The starting design was a 76-residue minibinder with four helices, directed against a fluoroacetyl-CoA-specific thioesterase-like domain-containing protein from leotiomyceta.

Starting design: NYLGGGNSADMLIYALYLNVPLLSLEKMEEIYEMLKNSSDPRVAEFVKKALDMVRARDAGNEEEAERIWDEMEAMV

Target, possibly a single domain of the protein: MSTSTNNSLELNSTRTAISSNAEIDQFPRVLATSRMVAFMEIAAARVLQPLLSPGQLSVGTSINVTHSAPTPVGAKVTAEAKYIGPKGKLYQFEVIAKDEAGEVGRGSHERAIVEIARLENGAKKSGASQ

Folding the sequences together gives this model.
Amino acid sequence: MSTSTNNSLELNSTRTAISSNAEIDQFPRVLATSRMVAFMEIAAARVLQPLLSPGQLSVGTSINVTHSAPTPVGAKVTAEAKYIGPKGKLYQFEVIAKDEAGEVGRGSHERAIVEIARLENGAKKSGASQ
Amino acid sequence: NYLGGGNSADMLIYALYLNVPLLSLEKMEEIYEMLKNSSDPRVAEFVKKALDMVRARDAGNEEEAERIWDEMEAMV
Repeated sequence: MSTSTNNSLELNSTRTAISSNAEIDQFPRVLATSRMVAFMEIAAARVLQPLLSPGQLSVGTSINVTHSAPTPVGAKVTAEAKYIGPKGKLYQFEVIAKDEAGEVGRGSHERAIVEIARLENGAKKSGASQ
Repeated sequence: NYLGGGNSADMLIYALYLNVPLLSLEKMEEIYEMLKNSSDPRVAEFVKKALDMVRARDAGNEEEAERIWDEMEAMV
């Protein structure tokens, strides 16, 4: 018997990365915080995938994380997102990233489901006005 | 816009980037038809690459899909 509600989704998402931003600092070559966040966002987006109707995507509306340990280039990084619950029309998540040595970051993340057409229309309006 | 910067085209491209690995071919084709004639050439280019990536993945060509994914990543 399933004990999950329709909005109680839990999904592990795994993404392997080679850090591209480590080379800006020359040494050591390590995973950039922005790439850790992208993996976390993909994990959270995967949780919401079953809720999307045609023409919809999810977008991140907030991210608050600590990147607490470096990961060398070539090492495997996984990100996990756990759905916490709704906040109005937003979806709340805890996000964690790990490598072979353990946790490398964690925090909170919010996402919204939006219509693709509205995002494209917003681009036209923003470009025109300034 | 804690991640993407200040305009809606950048937000759309980043939203696509994060969602495309999760999409079926059918869904990706649907999005491509919506955006292929976008007035922003970066959006049109990105969505074509996304379609190509999903097609490669669905054909079992994981090496090609990863190559295209790296190209998409460079655009965001």

All structures and binding outcomes described here were predictions, with no experimental measurements behind them.

Helix 1 of the binder supplied much of the starting interface. At one end, its S8 lay against target G122 and A123, and its L12 against target L119 and E120. Further along, binder Y14 hydrogen-bonded to target E41, binder L16 and N19 rested on target L57, and N19 also hydrogen-bonded to the backbone of target S58. Binder L18 and L22 followed a target helix, the former covering A38, E41 and I42 and the latter I42, A45, R46 and Q49.

Beside this, I31, M34 and L35 of binder helix 2 gathered around target I116, and S38 in the following loop hydrogen-bonded to target E120. Binder Y2 reached from the N-terminal loop to target E41 and the strand from G60 to I63, while E73 in binder helix 4 formed a salt bridge with target R35. Every replacement was made in the binder, and each step was built on and compared with the running best, initially the starting design.

Step 1 tested N19D+E73P, and the predicted verdict was a loss. Binder D19 still rested on target L57 but lacked the hydrogen bond to the S58 backbone, plausibly because aspartate cannot donate one as asparagine does. Binder P73 gave up the salt bridge to target R35, and proline may also have disturbed helix 4. The cost could not be assigned to either replacement alone, and neither was kept.

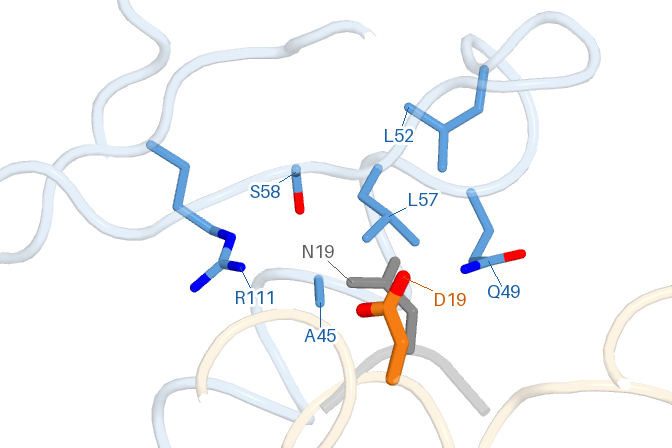
Binder N19D among target A45, Q49, L52, L57, S58 and R111, with the old side chain in gray, the new one in orange and target residues in blue. Only one of the repeated predictions is pictured each time, with dashes for its possible hydrogen bonds; the discussion ignores those that don't recur across predictions.

When A15L was engineered into the binder in step 2, the target was predicted to find it a far looser partner. Binder A15, in the middle of helix 1, had only grazed target L57, S58, V59 and L119. With leucine there, the complex could not be modelled reliably. The small methyl group probably let the helix approach the target closely, leaving too little room for leucine. Alanine was retained.

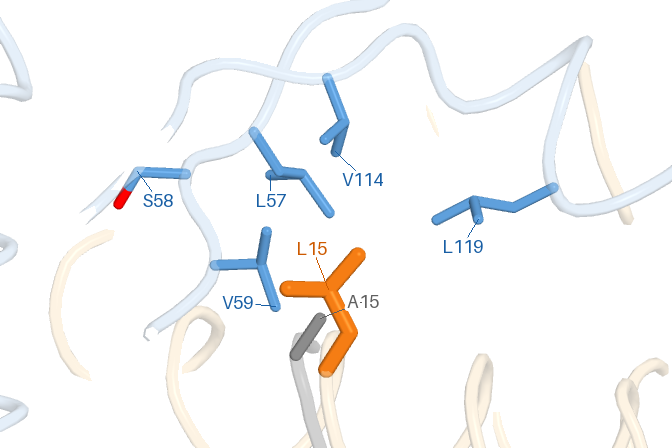
Binder A15L with target L57, S58, V59, V114 and L119.

Swapping in S8A at step 3 left a binder predicted to be about equally good. Alanine lay against target G122 and A123 as serine had, suggesting that the hydroxyl added little. Elsewhere, binder Y17 gained a hydrogen bond to target R35, while binder E73 lost its packing against that arginine. The running best was unchanged.

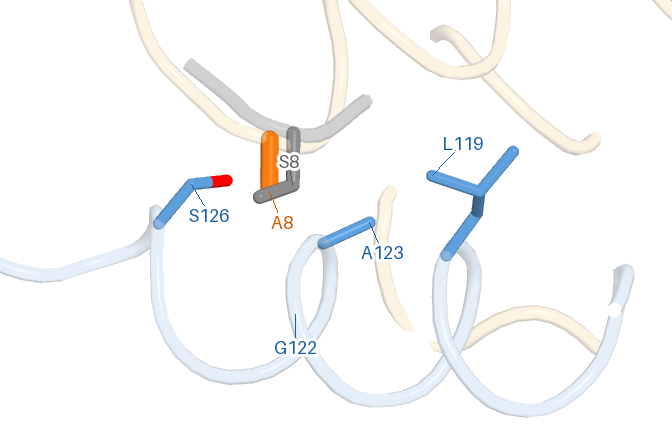
Binder S8A with target L119, G122, A123 and S126.

In step 4, L18W was harmful to predicted binding. Binder L18 had fitted against target A38, E41 and I42, whereas the tryptophan variant had no dependable placement on the target. A rigid indole ring may have been too bulky for this meeting of two helices, despite being hydrophobic. The replacement was dropped.

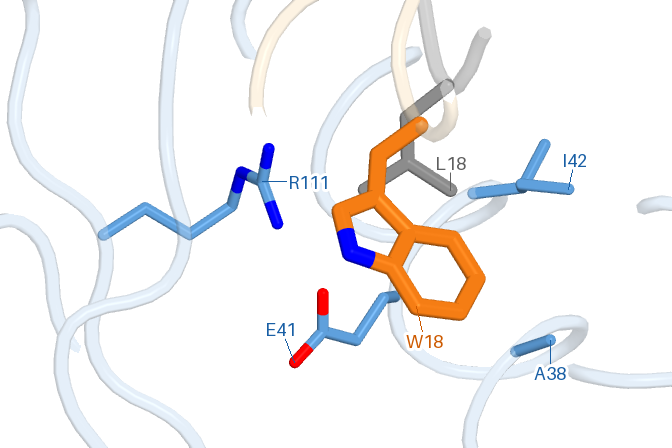
Binder L18W with target A38, E41, I42 and R111.

Introducing S38H in step 5 lowered the computed affinity. In the loop after binder helix 2, histidine still touched target E120 but did not reproduce the hydrogen bond made by serine. The short hydroxyl side chain appeared better placed to meet the carboxylate, and serine stayed.

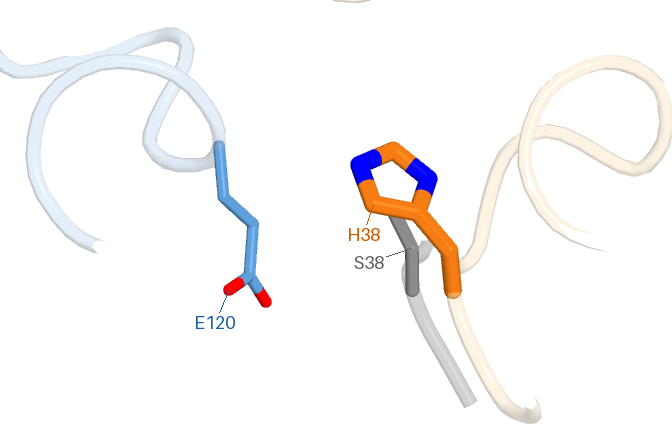
Binder S38H with target E120.

Step 6 assessed A15I, for which the prediction was a loss. Isoleucine made fuller contact with target V59 and L119 than alanine had, but neighbouring binder L16 came away from target L57. The branched side chain may have altered how helix 1 was seated, so that more local contact did not yield a better overall fit. It was not carried forward.

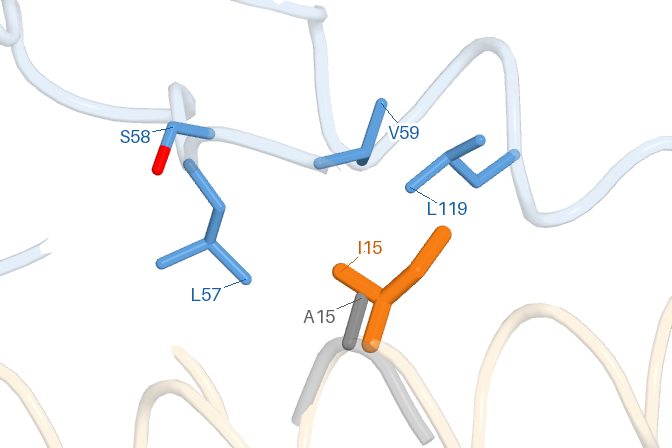
Binder A15I with target L57, S58, V59 and L119.

With A15I+W69Y built in at step 7, the binder was expected to be a much looser partner. W69, in binder helix 4, had made only marginal contact with target R15 and I42, and the double variant gave no trustworthy arrangement to compare with it. Because the loss exceeded that of A15I alone, the smaller aromatic ring at position 69 probably added a cost, at least in this combination. Both replacements were discarded.

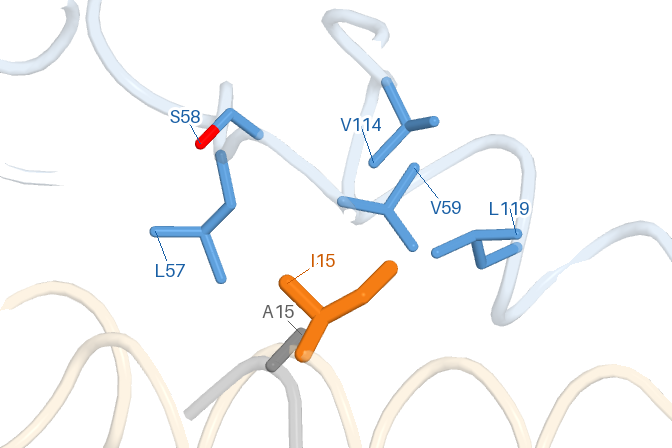
Binder A15I, from A15I+W69Y, with target L57, S58, V59, V114 and L119.

Swapping in V76I at step 8 left predicted binding about as strong as before. The binder's C-terminal valine had only brushed target R35, and isoleucine made no persistent contact. The position seemed too peripheral for an extra carbon to matter, and valine remained.

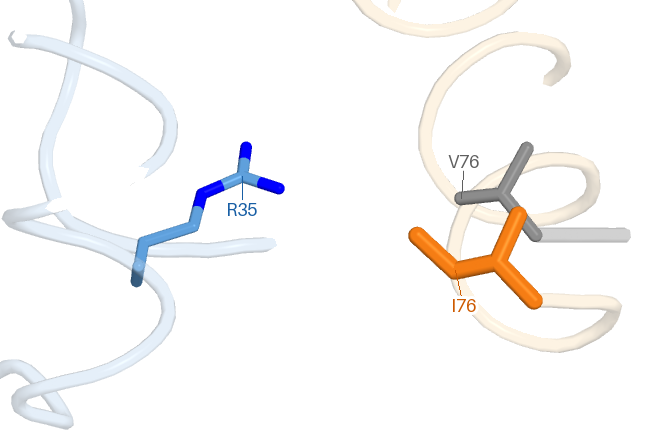
Binder V76I with target R35.

In step 9, Y2S was essentially inconsequential for modelled binding. Binder Y2 had hydrogen-bonded to target E41 and lain against E41, G60, T61, S62 and I63, and serine maintained none of this. Binder Y17 gained a hydrogen bond to target R35, which may have compensated. Alternatively, the terminal loop may have contributed less than its many contacts implied. The running best kept its tyrosine.

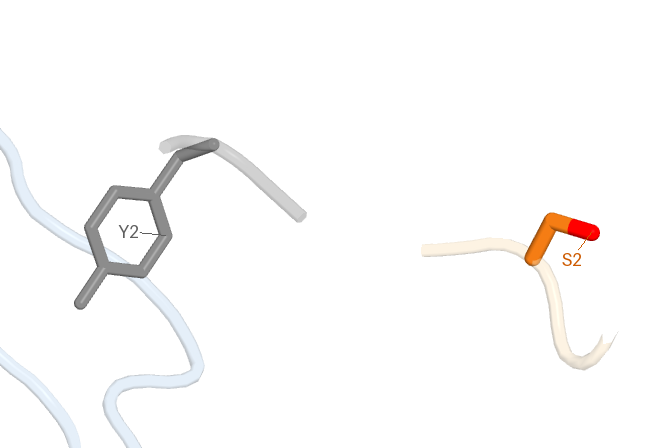
Binder Y2S, with the old binder laid onto the new pose and no target residue close enough to be drawn.

Introducing K27L in step 10 reduced the predicted affinity. K27, in binder helix 2, had been at the fringe of target S53 and P54, and the leucine variant could not be positioned with confidence. Such light contacts did not explain the loss, although exchanging a charge for a hydrophobic group can be unfavourable at an exposed site. Lysine was retained.

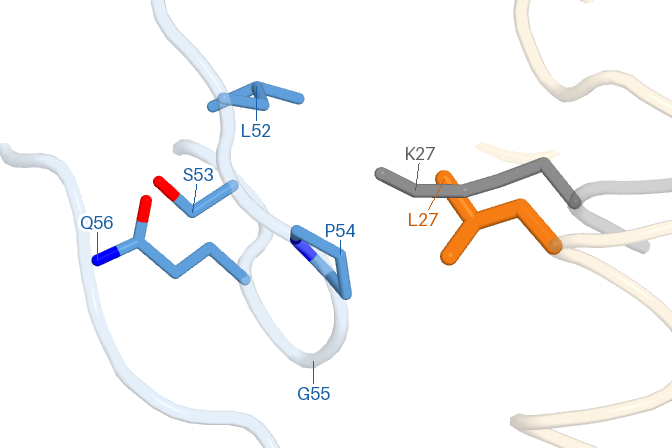
Binder K27L with target L52, S53, P54, G55 and Q56.

Step 11 tested S8L+A15H, and the computed verdict was a large loss. Both replacements enlarged small residues of binder helix 1, one facing target G122 and A123 and the other near target L57 to V59 and L119. No reliable complex emerged. Crowding at position 15 would agree with the leucine and isoleucine results there, but a contribution from S8L could not be excluded. Neither was kept.

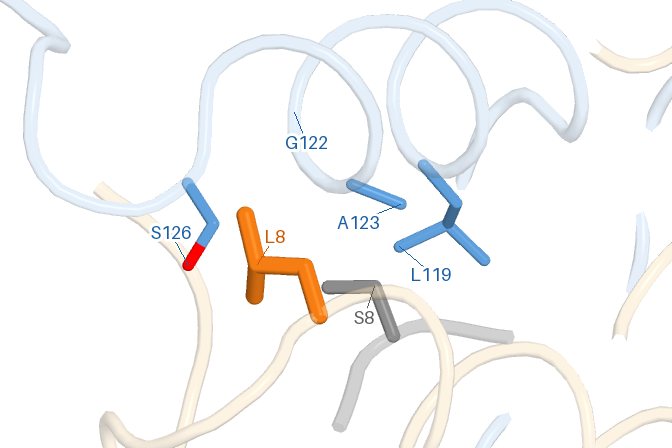
Binder S8L, from S8L+A15H, with target L119, G122, A123 and S126.

Once L16Y was engineered in at step 12, the target was predicted to hold the binder far more loosely. L16 of binder helix 1 had rested on target L57, while the placement of the tyrosine variant was uncertain. A longer aromatic side chain with a polar tip may have fitted poorly against the target or within the binder itself. The starting design remained the running best.

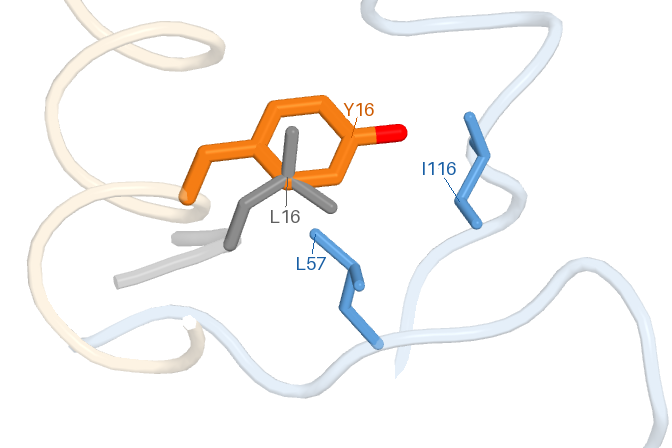
Binder L16Y with target L57 and I116.

Swapping in S8P+V20A at step 13 produced a binder predicted to be far stronger. Binder P8 lay against target G122 and A123 just as serine had, and position 20, also in helix 1, had no lasting target contact before or after. Binder L16 even lost its contact with target L57, so the contacts did not account for the gain. Proline can stiffen the start of a helix, and alanine favours helix formation more than valine while taking less room, but this step could not separate the two effects. The double variant became the running best.

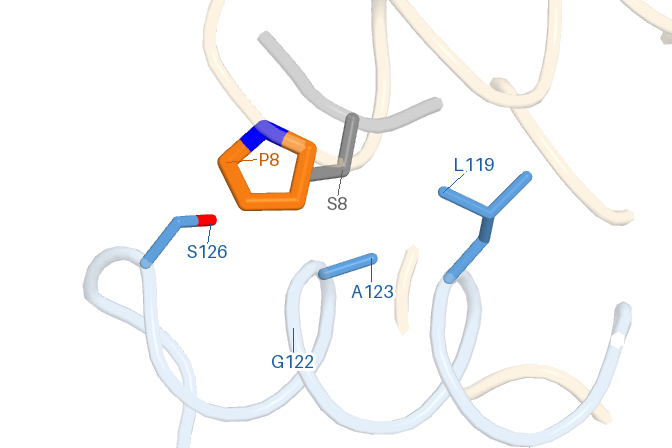
Binder S8P, from S8P+V20A, with target L119, G122, A123 and S126.

In step 14, N7F was detrimental to predicted binding. N7, in the loop before binder helix 1, had skimmed target S126, and phenylalanine found no stable partner. Binder Y2 also lost its hydrogen bond to target E41 and its contacts with G60 and S62. This suggested a rearranged loop, although the neutral result of Y2S made the lost tyrosine contacts a doubtful explanation by themselves. Asparagine stayed.

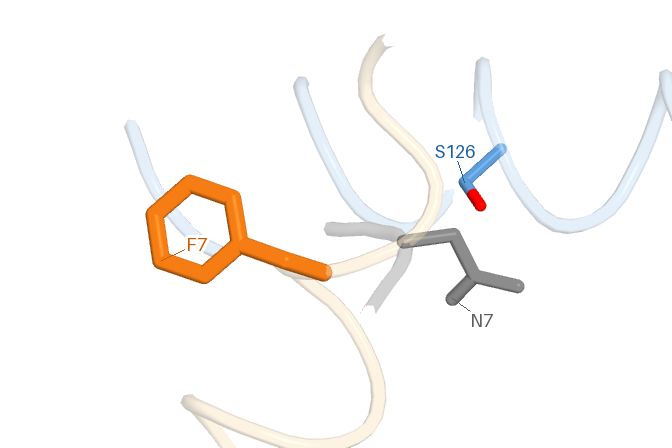
Binder N7F with target S126.

Introducing F46A in step 15 raised the computed affinity. Neither residue at this position in binder helix 3 engaged the target consistently, but binder Y17 gained a contact with target A38. The effect was therefore probably indirect, with removal of the ring perhaps letting the binder's helices settle differently. F46A joined S8P+V20A in the running best.

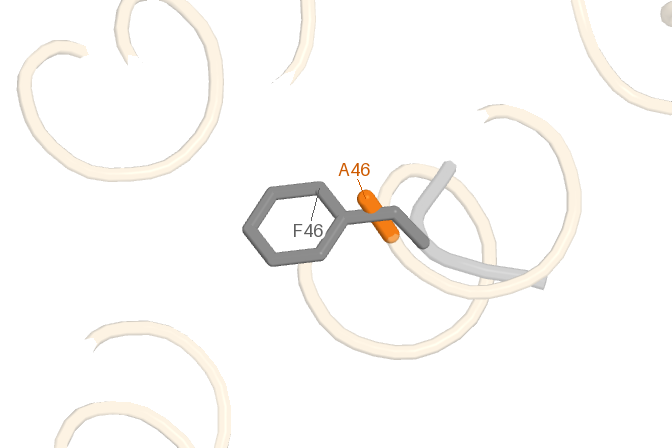
Binder F46A, with no target residue close enough to be drawn.

Step 16 assessed W69E+D70I, and the predicted verdict was a heavy loss. In the running best, W69 of binder helix 4 lay against target R35, F39 and I42, and binder D70 formed a salt bridge with R35. Binder E69 instead paired with target R15, while I70 scarcely reached target A22. The new salt bridge, together with a hydrogen bond from binder Y17 to target R35, apparently could not make up for the lost aromatic packing and the original charge pair. The share of each replacement was unresolved, and both were rejected.

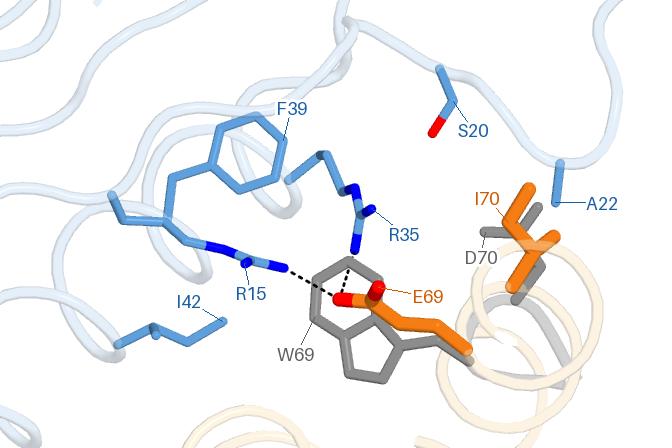
Binder W69E+D70I with target R15, S20, A22, R35, F39 and I42.

When L18I was built in at step 17, the target was expected to find the binder a tighter partner. In the running best, binder L18 contacted target A38 and E41 but no longer I42. Isoleucine reached all three, and binder L23 gained a contact with target L57. Taken with the tryptophan result, this suggested that the site suited a medium-sized aliphatic residue and was sensitive to where it branched. L18I was carried forward.

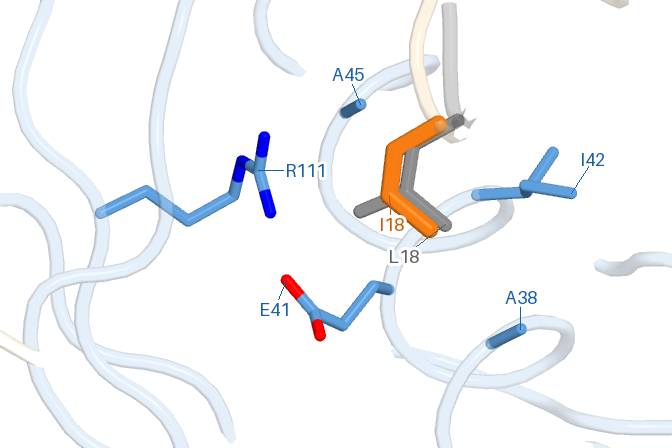
Binder L18I with target A38, E41, I42, A45 and R111.

Swapping in P8S at step 18 left an about equally good binder in the predictions. The restored serine met target G122 and A123 as proline had. Proline was thus dispensable in this background, which pointed to V20A as the likelier source of the gain at step 13, although V20A was never tested alone on the starting design. The running best kept P8.

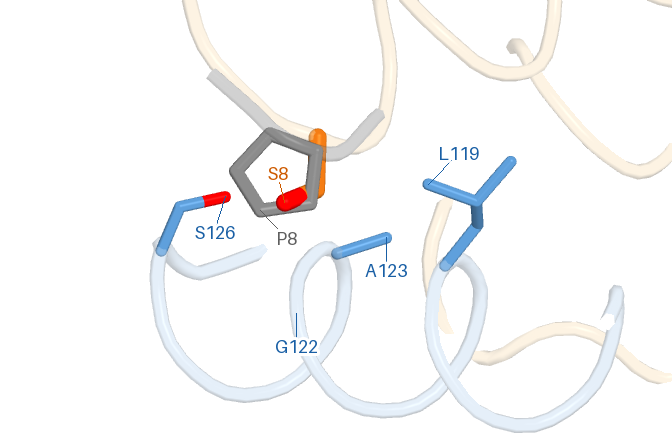
Binder P8S with target L119, G122, A123 and S126.

In step 19, E30H made little difference to modelled binding. E30 of binder helix 2 had no regular target contact, whereas histidine settled against target P54, as did binder K27. These additions at the rim of the interface seemed to offer no net benefit, and the replacement was not adopted.

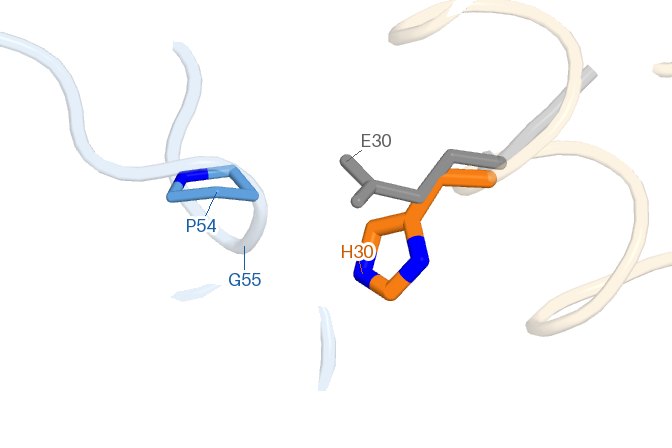
Binder E30H with target P54 and G55.

The overall best was the design from step 17, which carried S8P+L18I+V20A+F46A. It ranked far above the starting design in predicted binding, and its interface was modelled with confidence.

Final design: NYLGGGNPADMLIYALYINAPLLSLEKMEEIYEMLKNSSDPRVAEAVKKALDMVRARDAGNEEEAERIWDEMEAMV

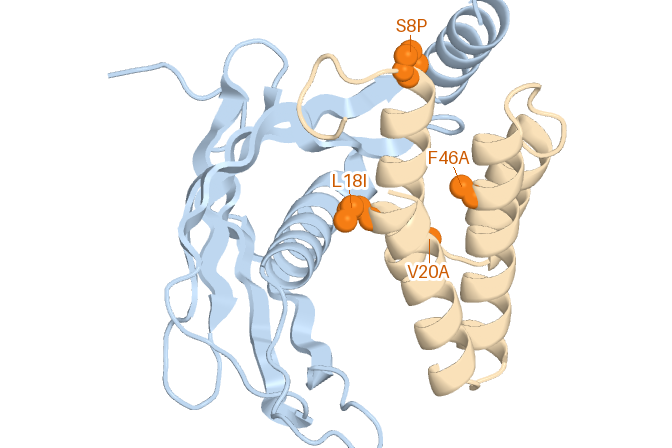
The whole final complex, with the target in pale blue, the binder in pale orange and the side chains that differ from the start as orange spheres.

Taken together, the predictions favoured a binder whose helix 1 lay close against the target and presented mainly medium-sized hydrophobic side chains. Binder M11 and L12 met target L119, binder Y17 met target A38, and binder I18 and L22 covered the target helix from A38 to Q49, with isoleucine preferred to leucine at position 18. Binder L23, I31, M34 and L35 extended this nonpolar surface over target L57 and I116, and the large aromatic W69 covered target R35, A38, F39 and I42. The best design also supplied hydrogen-bonding side chains, Y14 for target E41, N19 for the backbone of target S58 and S38 for target E120, as well as acidic D70 and E73 for target R35. Several of these positions were never varied, or only in pairs, so their roles rested largely on the modelled structure.

Small residues were favoured elsewhere in the binder: alanine at position 15, facing the target, and alanine at position 46 and probably 20, neither of which held a target contact. Position 8 accepted serine, alanine or proline, and the replacements tried at positions 2, 30 and 76 mattered little. The predictions disfavoured larger residues at position 15, bulky aromatics at 16 and 18, histidine at 38, and the hydrophobic replacements at peripheral positions 7 and 27. They also disfavoured the paired replacements that gave up a salt bridge to target R35 along with either the hydrogen bond of binder N19 or the packing of binder W69.